The target was a DUF4840 domain-containing protein from Phocaeicola sartorii. Its binding site was a surface of strands and loops, with aliphatic and aromatic side chains lying beside basic ones.

Target sequence: MKSYIGRMMLICLFSIVWGGCSKEDDFELPSFAQAVGKYEGNYVAYKNGDVINEGEAAVTADLTSEEARPIALQSFGLCVETQIIDFNLNCRINQDENGYSWREEKVATIPGVIGFYEYKSVISGKLDGRTLSFVWNRIISNANSSSAVRVVFNGKKVEHEYTLSGLFISY

Starting design, a 75-residue minibinder: MADDLSREEKLEILVRNVAAYLRENGIDPGGGFSEADLERPENITEDDMARILVYAIDLDNRSSGRDALEFALAQ

Modelled complex:
Amino acid sequence: MKSYIGRMMLICLFSIVWGGCSKEDDFELPSFAQAVGKYEGNYVAYKNGDVINEGEAAVTADLTSEEARPIALQSFGLCVETQIIDFNLNCRINQDENGYSWREEKVATIPGVIGFYEYKSVISGKLDGRTLSFVWNRIISNANSSSAVRVVFNGKKVEHEYTLSGLFISY
Amino acid sequence: MADDLSREEKLEILVRNVAAYLRENGIDPGGGFSEADLERPENITEDDMARILVYAIDLDNRSSGRDALEFALAQ
């Protein structure tokens, strides 16, 4: 291994001494892979501010092939009153200093017996590879009244399933 | 009729209003229903309408359709 010390000394003061051969720019792990896994935890469901359900639930996070929405989230065990309300969403992901955040929204105008009313559903949350949380708000309203449902979930990653999926499936 | 509407009568009105909305906007009914089915509103149950609301108005899930139905019928 030869060294071009004579010429490298003039250039190396800038490049070799301080940067070495890389800052990992050429080697990049998929940024979302650490988020993949199953998150188990608890939820609370509110109707018009009153707790109406609470319990255990889970959310799985997987990679998609869709560049615009790279993470798929699927819930298990969410209920409002007596109805299972589990979701399955491909999410737009924003990165912040502590992990990833996401928000999806649906708005509709619905005919009523008299006139129309508005439906709005917003789910937003965070994941950082160790925890996953969200708040889901659904509001149905007209000029005179409204009905609001809110679901709050907090979960932690299940290490067995993420690391040893074959062994986790072992009965 | 207006002040004395039963829940069943309100449902029939709602079915007609939803059918008209879907027709005006070129939206096919969902949940296994056709436009022809909605021309017979007396045959549409509350569960049917909740399902139609989920699919035709693109709501999140069946609970959302039930909530929308209950909100509409509460008045």
């Amino acid at each position: 291994m030869k060294s071009y010390i004579g010429r490298m000394m003039l250039i190396c003061l800038f490049s070799i001494v301080w940067g070495g051969c890389s800052k990992e720019d050429d080697f990049e792990l998929p940024s979302f892979a650490q988020a993949v896994g199953k998150y188990e935890g608890n939820y609370v469901a509110y109707k018009n501010g009153d707790v109406i359900n609470e319990g255990e639930a889970a959310v799985t996070a997987d990679l998609t092939s869709e560049e615009a929405r790279p993470i798929a989230l699927q819930s298990f065990g969410l209920c409002v009153e007596t109805q299972i309300i589990d979701f399955n969403l491909n999410c737009r992901i924003n990165q912040d200093e502590n992990g990833y955040s996401w928000r999806e929204e649906k708005v509709a105008t619905i005919p009523g017996v008299i006139g129309f009313y508005e439906y709005k559903s917003v789910i937003s949350g965070k994941l950082d590879g160790r925890t996953l949380s969200f708040v889901w708000n659904r509001i149905i309203s007209n000029a005179n009244s409204s009905s609001a449902v809110r679901v709050v979930f907090n979960g932690k990653k299940v290490e067995h399933e993420y690391t040893l999926s074959g062994l986790f499936i072992s009965y | 009729m207006a002040d004395d509407l039963s829940r069943e009568e309100k449902l029939e009105i709602l079915v007609r209003n939803v059918a008209a909305y879907l027709r005006e906007n070129g939206i096919d009914p969902g949940g296994g229903f056709s436009e022809a089915d909605l021309e017979r509103p007396e045959n549409i149950t509350e569960d049917d309408m909740a399902r139609i609301l989920v699919y035709a108005i693109d709501l999140d899930n069946r609970s959302s359709g039930r909530d929308a139905l209950e909100f509409a019928l509460a008045q």

In the starting complex, binder helix 1 lay against target P111, G112 and V113, and helix 3 met target I110. The following loop reached target K106, Y119 and R138, and helix 4 extended to target Y117 and I140. All structures and binding effects described here were predicted by computation, not measured. Each variant was made from the current lead, initially the starting design, and compared with it.

The first variant, L14H with F33K and S64A, was predicted to stabilize the complex. In helix 1, H14 kept leucine's contact with target G112 and added hydrogen bonds to target Y117 and the P111 backbone. In helix 4, A64 rested against target Y119 and R138 without serine's hydrogen bonds to them. Loop position 33 had no steady target partner, and binder Y21 lost touch with target F116. The changes could not be credited separately, and all three entered the current lead.

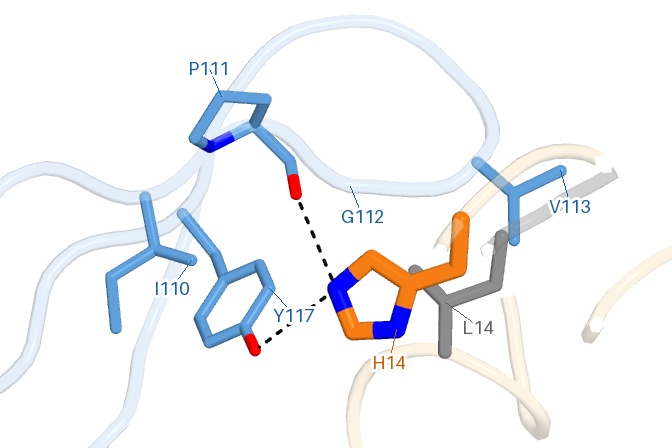
L14H near target P111, G112 and Y117, with the old side chain in gray, the new one in orange and target residues in blue. The close-ups each come from a single predicted structure, whose polar contacts are dashed; the text counts only contacts that most of the models share.

Y21F, in helix 1, left the predicted stability about the same and was not kept. Either ring lay against target P111, suggesting that the tyrosine hydroxyl contributed little.

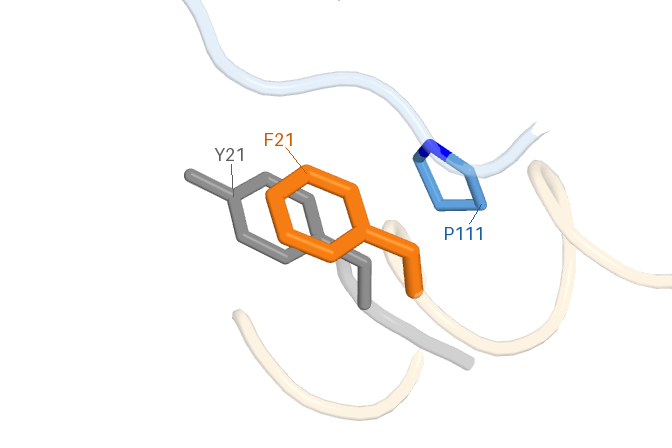
Y21F beside target P111.

The combination of V18S, D60Q and D67Y was strongly disfavored by the calculation and was discarded. In the current lead, V18 in helix 1 touched target P111, loop residue D60 hydrogen-bonded to target Y119 and S121, and D67 in helix 4 formed a salt bridge with target R138. The variant could not be placed reliably on the target, so its contacts were unknown, and disrupting any of these interactions might have been responsible.

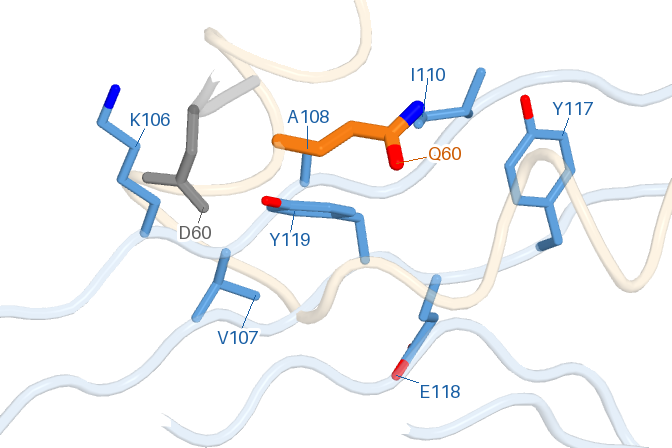
D60Q laid onto the earlier design's pose, near target K106, I110 and Y119.

D60F alone was predicted to destabilize the complex greatly and was also dropped. Phenylalanine lay among target L89, K106, S121, I123 and their neighbors, but could not reproduce aspartate's hydrogen bonds to target Y119 and S121. Binder H14 also lost target Y117. A broader contact surface apparently did not compensate for a small, well-placed polar group.

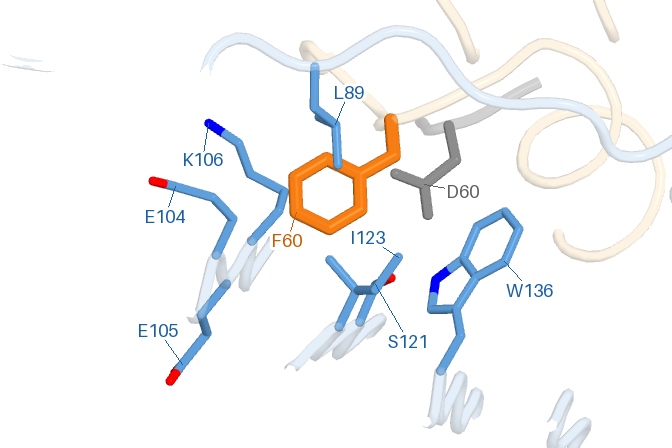
D60F among target L89, K106, S121, I123 and W136.

The calculation disfavored L59I, in the same loop, so leucine stayed. Both isomers touched target I110 and Y119, and the contacts did not explain the difference. Isoleucine branches closer to the backbone, which may have suited this loop less well.

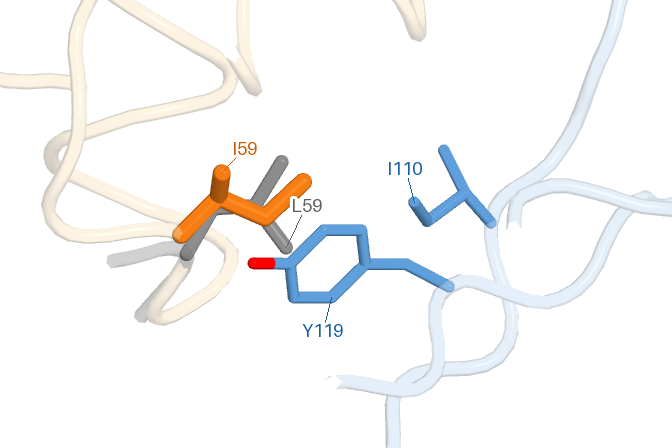
L59I with target I110 and Y119.

A64D was predicted to be strongly destabilizing and was set aside. Alanine had sat against target Y119 and R138. Instead of pairing with that arginine, aspartate ended up in a shifted pose, bridged to target R69 and near the like charge of target E104. Binder L59 lost target I110, and binder S63 lost target I85. The original niche probably could not accommodate a carboxylate.

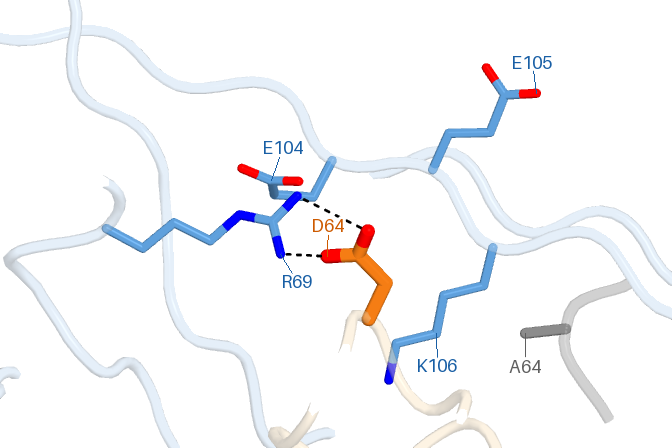
A64D near target R69 and E104, with the old binder laid onto the new pose.

I57F, in helix 3, was favored by the calculation and joined the current lead. Isoleucine had reached only target I110, whereas the ring spanned target A108, I110 and P111, plausibly covering this nonpolar patch more fully. Binder Y21 regained target F116 and binder N61 gained a hydrogen bond to target R138, although the backbone hydrogen bond between binder D58 and target K106 was lost.

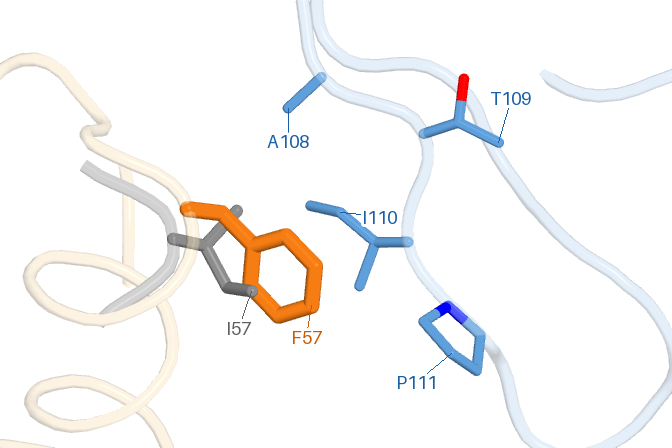
I57F beside target A108, T109, I110 and P111.

Together, K10M, I13E and Y21F made no appreciable difference to the computed stability and were not adopted. Binder positions 10 and 13 still touched target V113, and the ring at 21 still met target P111 and F116. These helix 1 contacts seemed tolerant of changes in charge, perhaps because lysine and glutamate also offer nonpolar methylene groups.

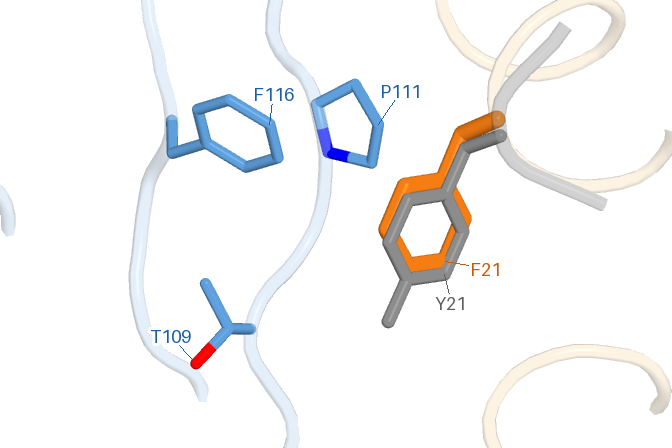
Y21F with target T109, P111 and F116.

Y21W was likewise neutral in the calculation, and tyrosine remained. The larger indole found the same partners, target P111 and F116, so extra ring area appeared to offer nothing here.

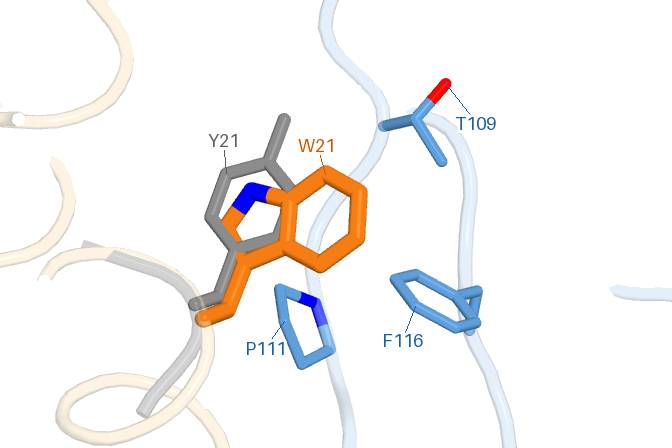
Y21W with target T109, P111 and F116.

A variant carrying S34T, S63A and A64S was predicted to be about as stable as the current lead, which it did not replace. A63 gave up hydrogen bonds to target Q83 and R138, while S64 restored one to target Y119. Loop position 34 made no lasting target contact. Either these bonds mattered little or the losses and gains offset each other.

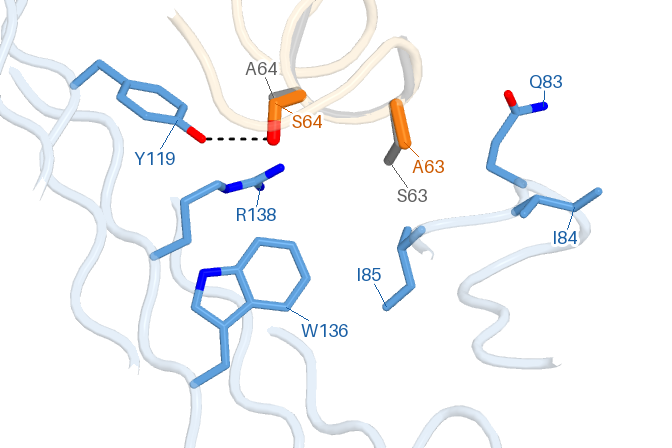
S63A and A64S near target Q83, I85, Y119 and R138.

The loop change N61D was predicted to stabilize the complex and was carried forward. Asparagine had hydrogen-bonded to target R138 and the backbone of target I85 and D86. Aspartate leaned on I85 and formed a salt bridge with R138, while binder D60 gained a salt bridge with target K106. Charge pairing with these basic residues probably outweighed the lost hydrogen bonds, which included those from binder S63 to target Q83 and R138.

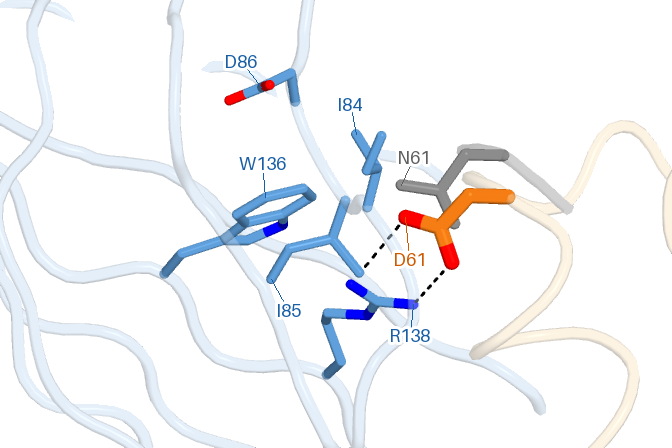
N61D among target I85, D86, W136 and R138.

The calculation neither favored nor disfavored H14N, and histidine was retained. Asparagine kept the hydrogen bond to the target P111 backbone and added one to that of G112. It no longer reached target Y117, which instead formed a backbone hydrogen bond with binder A68. Either polar side chain thus seemed able to engage this stretch of target backbone.

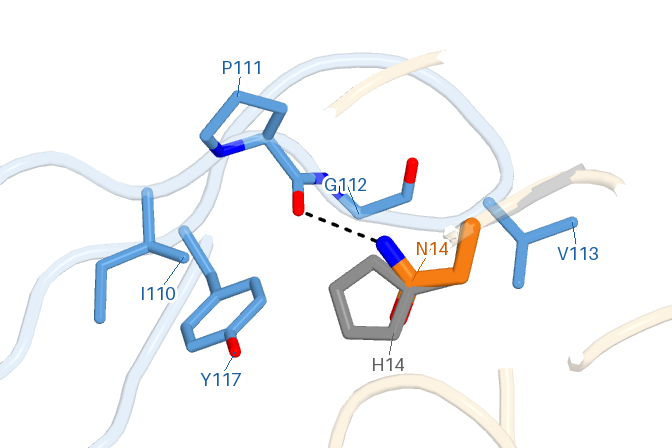
H14N near target P111, G112, V113 and Y117.

Y21F, now made in the lead containing D61, again had little predicted effect and was not taken up. Contacts with target P111 and F116 persisted without the hydroxyl.

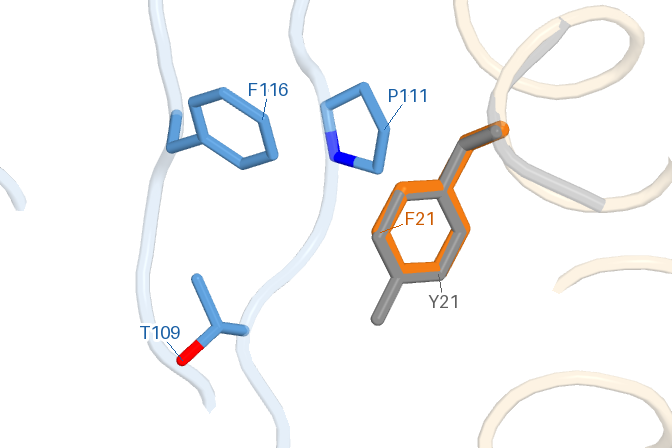
Y21F beside target T109, P111 and F116.

With D58P, the computed stability was essentially unchanged, and the current lead stood. Proline only grazed target K106, with which aspartate had made a salt bridge and a backbone hydrogen bond. Those loop interactions may have been dispensable, or proline's rigidity may have made up for them.

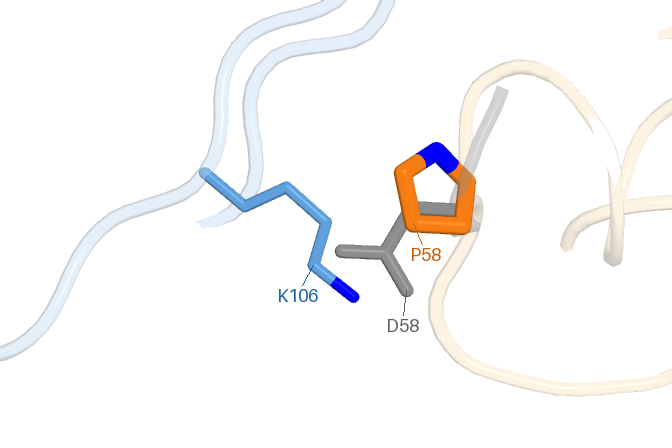
D58P next to target K106.

Combining D61Y, A68L and L73R was predicted to destabilize the complex, and none was kept. Y61 lay against target I85, W136 and R138, replacing the salt bridge to R138 with a hydrogen bond. In helix 4, position 68 exchanged target Y117 for I110 and I140, while R73 had no steady partner. Binder H14 lost target Y117, and binder D60 lost its salt bridge to target K106. Lost charge or added bulk could each have contributed.

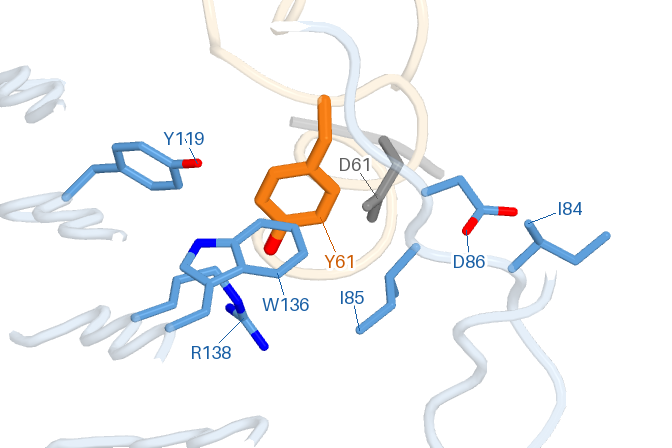
D61Y among target I85, Y119, W136 and R138.

F71W, in helix 4, came out level with the current lead in the calculation and was not retained. Both rings lay against target Y117, I140, S141 and N142, suggesting room for either. Binder A68 gained contact with target I140, while binder Q75 lost its hydrogen bond to target N142.

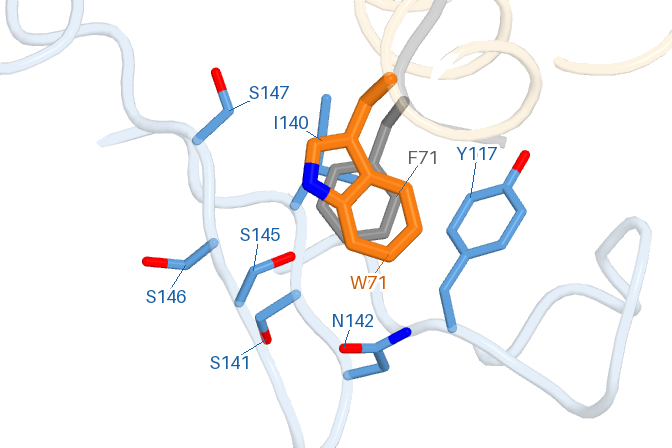
F71W with target Y117, I140, S141 and N142.

The calculation strongly disfavored L59K with D60E and L73Q, and the variant was dropped. K59 lost leucine's nonpolar contacts with target I110 and Y119. E60 kept the negative charge but merely brushed target K106, without the hydrogen bonds to target Y119 and S121. Binder position 73 had been marginal to the interface, so the loop changes were the likelier causes, though neither was isolated.

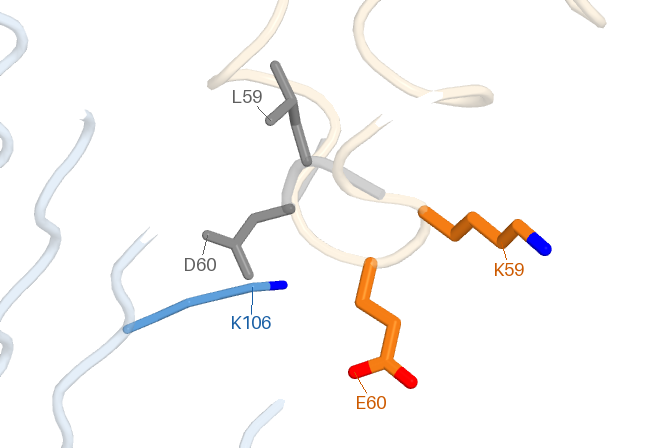
D60E and L59K near target K106, with the old binder laid onto the new pose.

V18R, L53E and Q75K were together predicted to destabilize the complex severely and were not carried forward. R18 hydrogen-bonded to the target P111 backbone, while binder H14 lost its own bond there and its contact with target G112. E53, in helix 3, placed a charge at the fringe of target I110 and Y117, and terminal K75 lost glutamine's hydrogen bonds to target N142 and S145. Charges beside the nonpolar patch may have been costly, but the effects could not be separated.

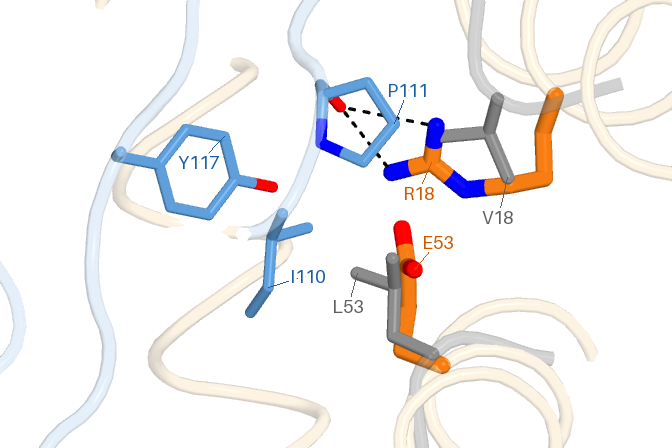
V18R and L53E near target I110, P111 and Y117.

The best design overall carried L14H, F33K, I57F, N61D and S64A. The calculation strongly favored it over the starting design, and its interface was predicted with confidence.

Final sequence: MADDLSREEKLEIHVRNVAAYLRENGIDPGGGKSEADLERPENITEDDMARILVYAFDLDDRSAGRDALEFALAQ

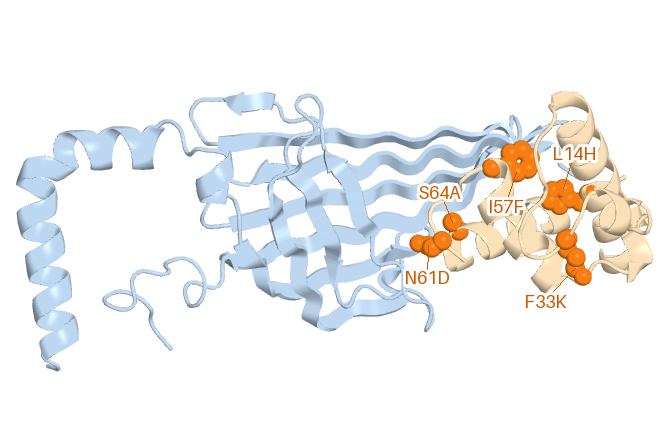
The whole final complex, with the target in pale blue, the binder in pale orange and the side chains that differ from the start as orange spheres.

Against this target, the predictions favored nonpolar cover for target I110, P111 and Y119, alongside short acidic side chains facing target K106 and R138. Binder positions 57 and 59 to 61 gave the clearest evidence: phenylalanine was preferred to isoleucine at 57, leucine to isoleucine at 59, and aspartate to phenylalanine at 60 and to asparagine at 61. Binder position 64 suited a small, uncharged residue. The modelled interface also drew on histidine or asparagine at binder position 14, bonding to the target backbone, and on aromatic rings at 21 and 71, where enlargement brought no gain. Binder positions 10, 13, 58 and 63 tolerated the changes tried.

The predictions argued against a bulky ring at binder position 60 and a carboxylate at 64. Less directly, because the changes came in groups, they also argued against lengthening D60 to glutamate or glutamine, adding bulk at 61 and 68, and replacing the binder's nonpolar V18, L53 or L59 with polar or charged side chains.